# Reshaping a minibinder for a bacterial glutamine amidotransferase domain

A histidine stood out on one helix of the target, a bacterial glutamine amidotransferase domain-containing protein. Two helices and a loop of an 88-residue minibinder converged on it. Every structure and binding outcome described here was computed, not measured.

Target sequence: MIVIIDNYDSFTYNLYQYIGHFYEDLIVLKNDDIKIDNLEFNKVKAFIFSPGPGHPNKSGKMPSLIKKYSSKIPMLGICLGHQALVEYYGGSIISASEICHGKVHEIEHYSNSFIFSGVKKHFKATRYHSLIACKKTFPDCLEITASTKINNEIMAIKHKHQMICGLQFHPESIETEHGLTMIKNFINEVI

Starting binder: DEEEKEYLKQFFIVNAFSKGYTYEEAVKYIKENHSKKDAKLILEILKNNSLEEIIEEFEELDEKFKDELIKKAYERLKKWIKKAKKVA

This is the structural model for those sequences.
Amino acid sequence: MIVIIDNYDSFTYNLYQYIGHFYEDLIVLKNDDIKIDNLEFNKVKAFIFSPGPGHPNKSGKMPSLIKKYSSKIPMLGICLGHQALVEYYGGSIISASEICHGKVHEIEHYSNSFIFSGVKKHFKATRYHSLIACKKTFPDCLEITASTKINNEIMAIKHKHQMICGLQFHPESIETEHGLTMIKNFINEVI
Amino acid sequence: DEEEKEYLKQFFIVNAFSKGYTYEEAVKYIKENHSKKDAKLILEILKNNSLEEIIEEFEELDEKFKDELIKKAYERLKKWIKKAKKVA
Repeated sequence: MIVIIDNYDSFTYNLYQYIGHFYEDLIVLKNDDIKIDNLEFNKVKAFIFSPGPGHPNKSGKMPSLIKKYSSKIPMLGICLGHQALVEYYGGSIISASEICHGKVHEIEHYSNSFIFSGVKKHFKATRYHSLIACKKTFPDCLEITASTKINNEIMAIKHKHQMICGLQFHPESIETEHGLTMIKNFINEVI
Repeated sequence: DEEEKEYLKQFFIVNAFSKGYTYEEAVKYIKENHSKKDAKLILEILKNNSLEEIIEEFEELDEKFKDELIKKAYERLKKWIKKAKKVA
């Protein structure tokens, strides 16, 4: 099964339906649901961490799941989830240069992640965030896999050795180019 | 990519009406389950086209994306199309 951890994001079911194009055995649990503690973790193919409000260190059970299973179970973090992954690996989460409330910006990927297979080098993506990963404290175990074209803000990461991916932008937004493709690439890698 | 964007808008309309919703119920469902910007894009199609026209276009787009979906997802879309036609 694949488990979506919902950080109380109003649009988690949009993400659920995108993933449902490529995988059927999919469940959604709120980040504070006691059912998380009863998961059969040996049957979990991946965790997908949703967007959500606030700082990643105040997101229910998500930080403890990352700590316990990031070396064992594949993970995709989106927006808040991306930030939680960066923070776990020792990166700082700071204020972005601009607060984004559904802004569409051009992103450049570096062709160094499987998640961008078949994705144009430059693509438009929707952003809904005020926080971002800090470049100065970016962890050595992570790689930057995409950035904004205009000011090189970190937009995607991967772990060098573990199956961990993060997207700061929203692949589940209709205005994000290749959003289905990026989701497909992750699902195909972990199933 | 414009084709994928149109597919997604129509996909969400067909999904909403596959639940047996009236027009007003489907609009509410779309507003509650999408970002404000995405809902605006989806509902613009519904405002400017009949549900019957949207379903016809979606059937053509669904066939183009057939090989990118798992078999069960494609079968589910066919069931949704059938249910949405009953509302149209």

That histidine, His21, was surrounded by the binder's Tyr7, Phe11, Leu69, Ile70 and Ala73. Binder Leu8 and Phe12 covered a largely nonpolar patch formed by target Tyr18, Ile174 and Leu180, while binder Asp38 hydrogen-bonded to the target loop at Ser173 and Ile174. A script chose the mutations and applied each set to the running best, initially the starting binder.

1. L8F/F12N/I70E, compared with the running best, was predicted to reduce affinity sharply. Binder Leu8 had rested on target Tyr18 and Leu180, Phe12 had spanned target Asn14, Gln17, Tyr18 and Ile174, and Ile70 had leaned on target Phe22 and Tyr23. The candidate had no reliable bound arrangement. Bringing an amide and a charge to these greasy contacts plausibly hurt, as might the extra bulk at position 8.

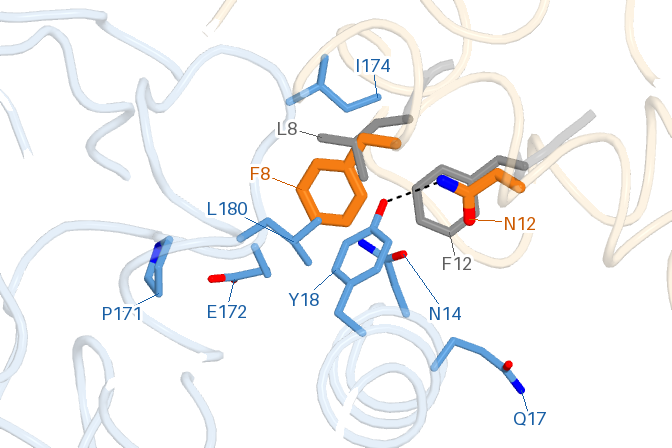
F12N and L8F near target Asn14, Tyr18, Ile174 and Leu180, with old side chains gray, new ones orange and target residues blue. Only one of the repeated predictions is pictured each time, with dashes for its possible hydrogen bonds; the text goes by what most predictions agree on, which may be fewer bonds.

2. With K36V/L41H/I70K, affinity was expected to fall steeply. Binder Lys36 had made no consistent contact, whereas Leu41 had touched target Glu175 and Ile70 had met the target's aromatic Phe22 and Tyr23. No convincing complex emerged, perhaps because two hydrophobic contact residues had turned polar at once.

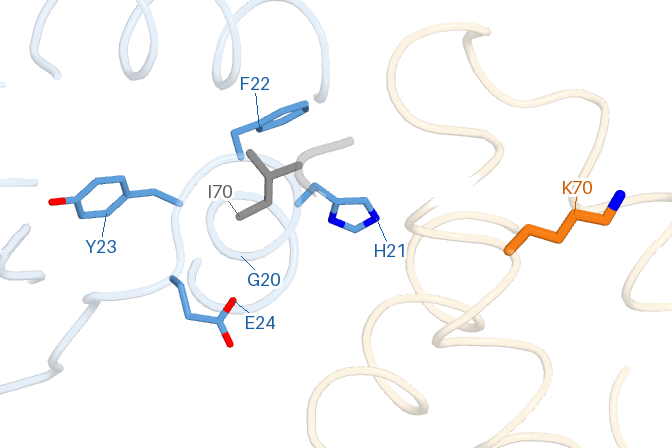
I70K, overlaid on the earlier pose, beside target His21, Phe22 and Tyr23.

3. Predicted affinity for E4R/L41I/R76K was severely compromised. Binder Glu4 had lain against target Leu180, Leu41 against target Glu175, and Arg76 had donated a hydrogen bond to the backbone of target Gly20. The new contacts could not be established. Charge reversal, altered branching and lysine's shorter reach were all possible causes.

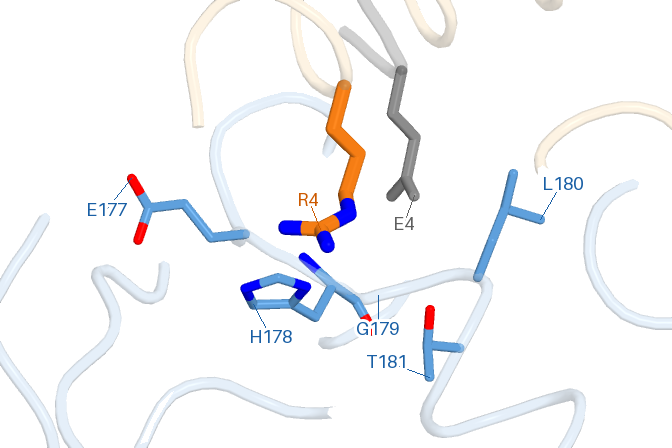
E4R, superimposed on the earlier pose, near target Glu177, Leu180 and Thr181.

4. Of the running best and the F11L/L69M/I70S candidate, the better predicted binder was the running best, by far. All three original residues had contacted target His21, and binder Phe11 had also touched target Gln17. The candidate could not be placed with confidence. Leucine lacks the flat ring that can lie against a histidine, and serine offers little nonpolar surface, so either may have loosened this region.

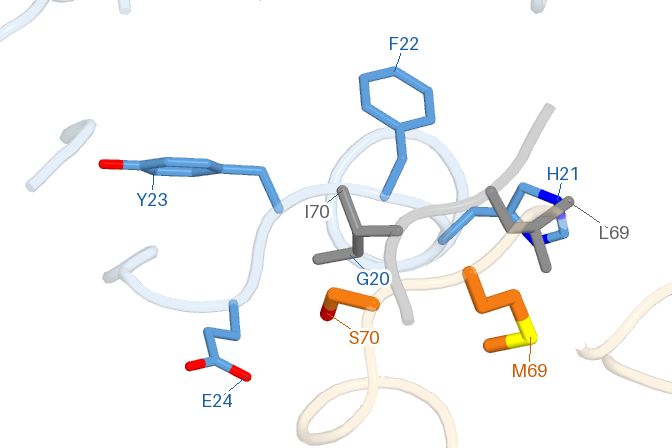
I70S and L69M beside target His21, Phe22 and Tyr23.

5. According to the prediction, L8Q/F12V/E32W bound much worse than the running best. Binder Glu32 had only grazed target Ser10, but Leu8 and Phe12 had both pressed on target Tyr18. No dependable complex was found. A polar glutamine and a small valine probably covered that patch poorly, although the bulky tryptophan could have contributed.

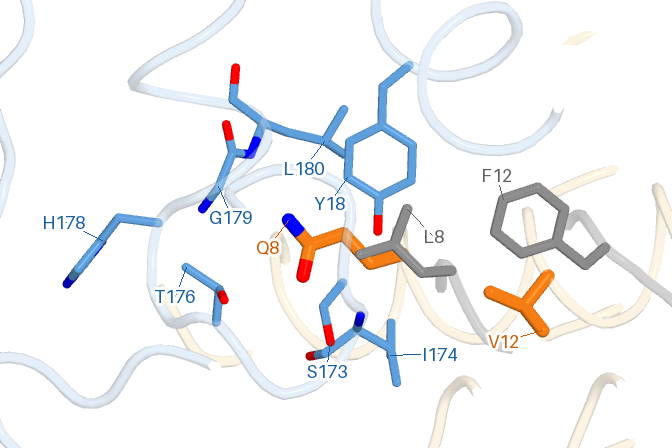
L8Q and F12V near target Tyr18, Ile174 and Leu180.

6. Following Y23K/H34F/S35N, the binder was predicted to bind far more weakly. Its own Tyr23 had no steady partner on the target. Binder His34 had hydrogen-bonded to target Asn14, and Ser35 had nestled against target Phe11 and Tyr128, hydrogen-bonding to the latter. The candidate's placement was uncertain, but a phenylalanine side chain cannot replace histidine's hydrogen bonding, which may explain part of the loss.

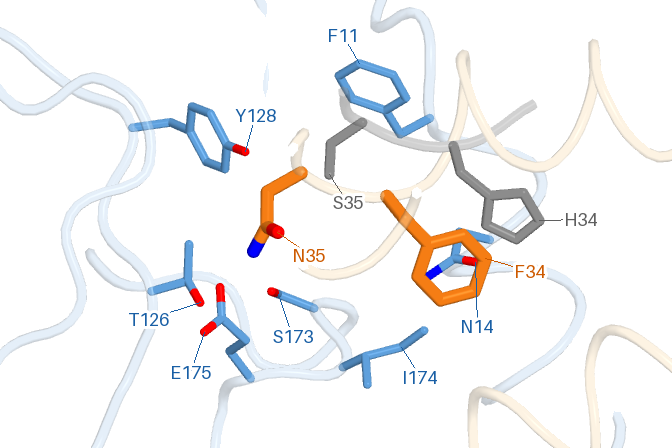
S35N and H34F, overlaid on the earlier pose, near target Phe11, Asn14 and Tyr128.

7. Y7F/S35D/I70T was predicted to reduce affinity greatly relative to the running best. Binder Phe7 still touched target His21, but lost tyrosine's hydrogen bond to it and the contact with target Leu180. Binder Asp35 stayed against target Phe11 and Tyr128 without serine's hydrogen bond. Binder Thr70 kept target Phe22 but lost Tyr23 and the backbone bond to His21. Together, these losses apparently outweighed a new contact between binder Lys37 and target Glu175.

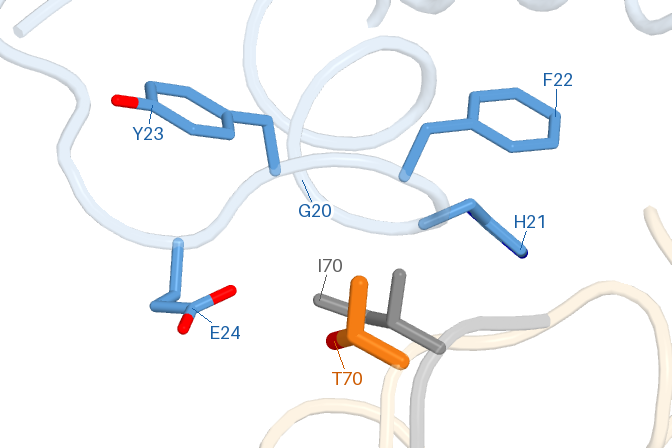
I70T alongside target His21, Phe22 and Tyr23.

8. With E4H/F11T/E68D, affinity was expected to drop substantially. Binder Glu4 had contacted target Leu180, and Glu68 had merely brushed target Phe22 and Lys184. There was no trustworthy new interface to inspect. One likely liability was threonine, small for the space that binder Phe11 had filled against target Gln17 and His21.

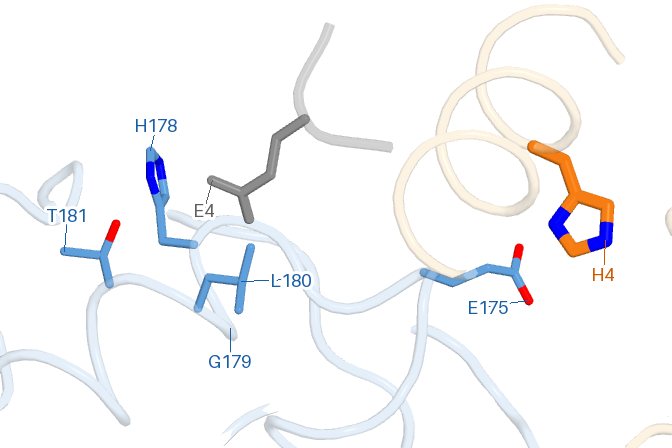
E4H, placed on the earlier pose, near target His178, Leu180 and Thr181.

9. Computed affinity for K9E/E68S/L69A was badly compromised. Binder Lys9 had lain against target Ile174 and Leu69 against target His21, while Glu68 was peripheral. The candidate found no well-defined position. Shortening the side chains at 9 and 69 may have removed useful hydrocarbon surface, though the charge changes could also have mattered.

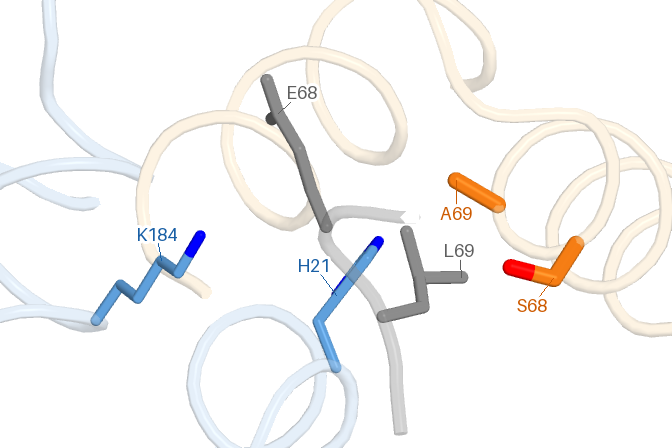
L69A and E68S, overlaid on the earlier pose, with target His21 and Lys184.

10. Of the running best and the K36E/L69M/I70A candidate, the better predicted binder was the candidate. Binder Glu36, like the lysine before it, had no steady contact, and Met69 took over leucine's place against target His21. Binder Ala70 gave up target Tyr23 but retained Phe22 and the backbone hydrogen bond to His21, suggesting that a small nonpolar residue sufficed. These contacts did not explain the gain. All three mutations were carried forward.

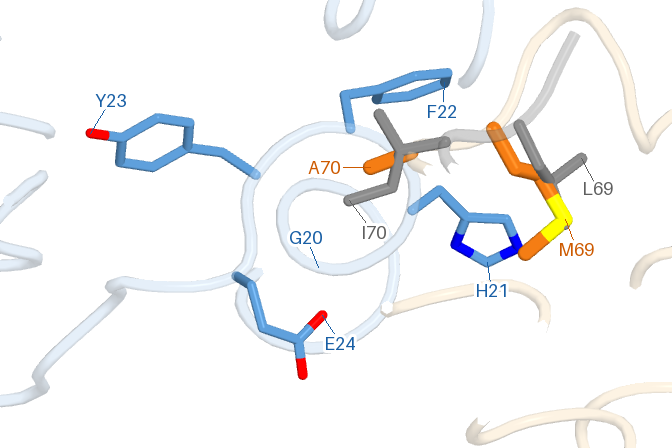
I70A and L69M beside target His21, Phe22 and Tyr23.

11. According to the prediction, E4Q/Y29R/K37H bound far worse than the new running best. In that design, binder Tyr29 had touched and hydrogen-bonded to target Tyr13, Lys37 had bonded to the backbone of target Gly102, and Glu4 had met target Leu180. The candidate gave no credible complex. Breaking up the tyrosine pair was one possible reason.

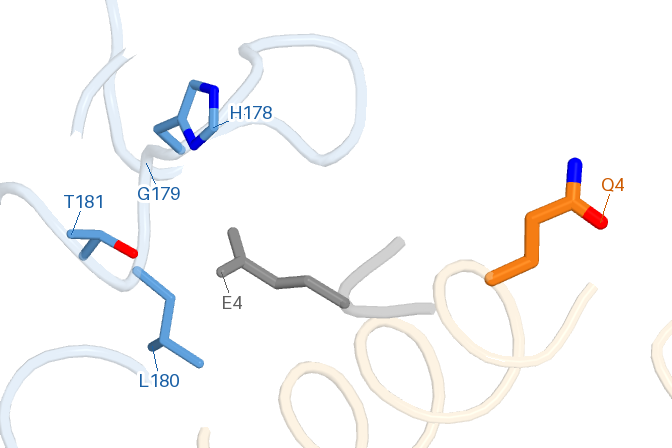
E4Q, superimposed on the earlier pose, near target Gly179, Leu180 and Thr181.

12. Following F11Q/K37E/E68L, modelled binding was much weaker. The mutations removed the binder's Phe11 ring from target Gln17 and His21, its Lys37 hydrogen-bond donor from target Gly102, and the salt bridge that its Glu68 now made with target Lys184. With the new geometry unresolved, any of these could have been responsible. Binder Glu37 might also have been repelled by target Glu175.

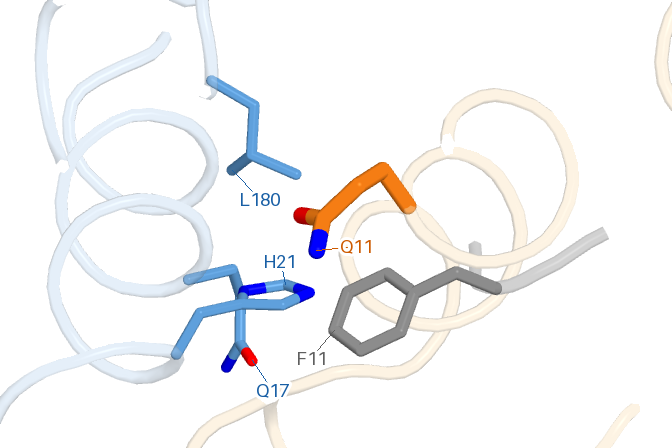
F11Q, laid over the earlier pose, with target Gln17, His21 and Leu180.

13. E32D/H34L/L41M, compared with the running best, was predicted to cut affinity heavily. Binder Glu32 had no persistent contact, His34 had hydrogen-bonded to target Asn14, and Leu41 had rested on target Ile174 and Glu175. No reliable binding mode appeared. As in candidate 6, a nonpolar residue at 34 may have left the target's amide without its partner.

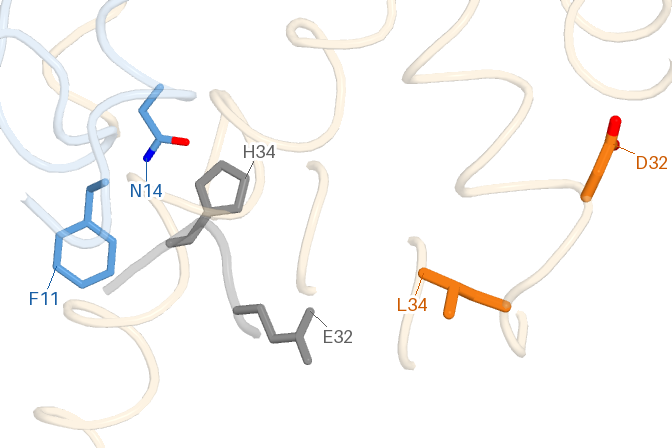
H34L and E32D, overlaid on the earlier pose, near target Phe11 and Asn14.

14. With D1L/N15Y/D38E, affinity was expected to decrease sharply. Binder Asp1 had sat near the like-charged target Glu177, Asn15 had hydrogen-bonded to target Tyr13, and Asp38 had bonded to target Ser173 and the backbone of Ile174. The candidate's position was unclear. Any relief of charge repulsion was presumably outweighed by fitting larger side chains into hydrogen bonds suited to short ones.

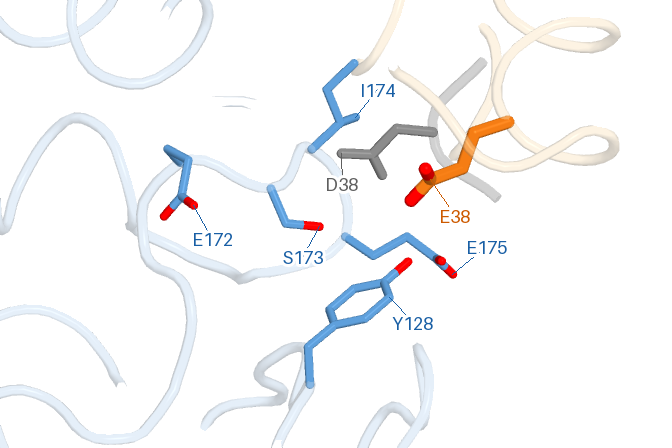
D38E, placed on the earlier pose, beside target Ser173, Ile174 and Glu175.

15. Predicted affinity for V27I/K37I/D62L was improved. Binder Ile37 lost lysine's hydrogen bond to target Gly102 but lay against both Gly102 and Glu175. Elsewhere, binder Lys5 gained a salt bridge to target Glu175, and binder Asn33 lost contact with target Tyr13. Positions 27 and 62 had no steady target contact before or after. The added packing and salt bridge may have helped, but no single mutation could be credited, and all three were kept.

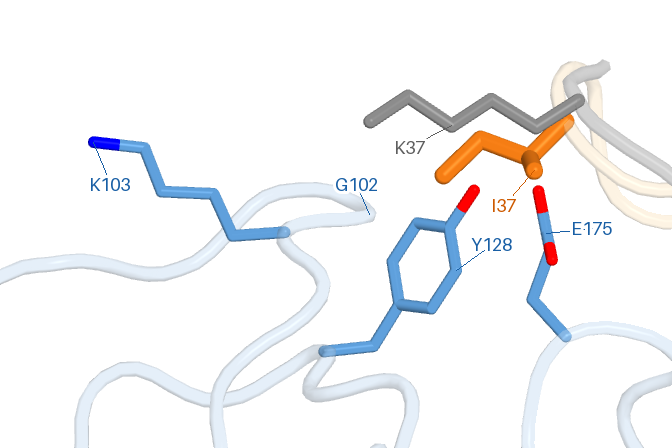
K37I among target Gly102, Lys103, Tyr128 and Glu175.

Candidate 15 was the best overall. It carried V27I/K36E/K37I/D62L/L69M/I70A and was predicted to bind far better than the starting design, with a confidently modelled interface.

Final binder: DEEEKEYLKQFFIVNAFSKGYTYEEAIKYIKENHSEIDAKLILEILKNNSLEEIIEEFEELLEKFKDEMAKKAYERLKKWIKKAKKVA

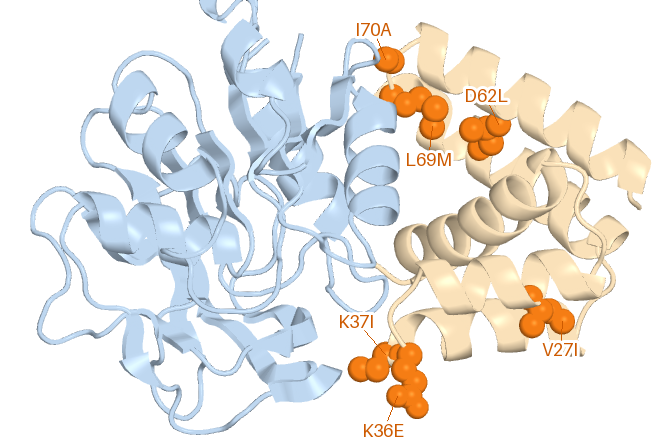
The final complex, with the target pale blue, the binder pale orange and side chains that differ from the start as orange spheres.

The predictions favored a binder that enclosed target His21, using a hydrogen-bonding tyrosine at 7, an aromatic ring at 11, a sizeable nonpolar residue at 69 and a nonpolar residue at 70 that preserved the backbone bond. They also favored binder Leu8 and Phe12 over target Tyr18, and hydrophobic Ile37 and Leu41 along the target loop bearing Ile174 and Glu175. Polar anchors completed the interface: binder His34 to target Asn14, Asp38 to target Ser173 and Ile174, and Lys5 to target Glu175.

Because mutations always came in threes, these preferences remained inferences. The predictions argued against shrinking the binder's rings at 11 and 12, putting polar or charged residues at 70, or removing hydrogen-bonding groups at 7 and 34.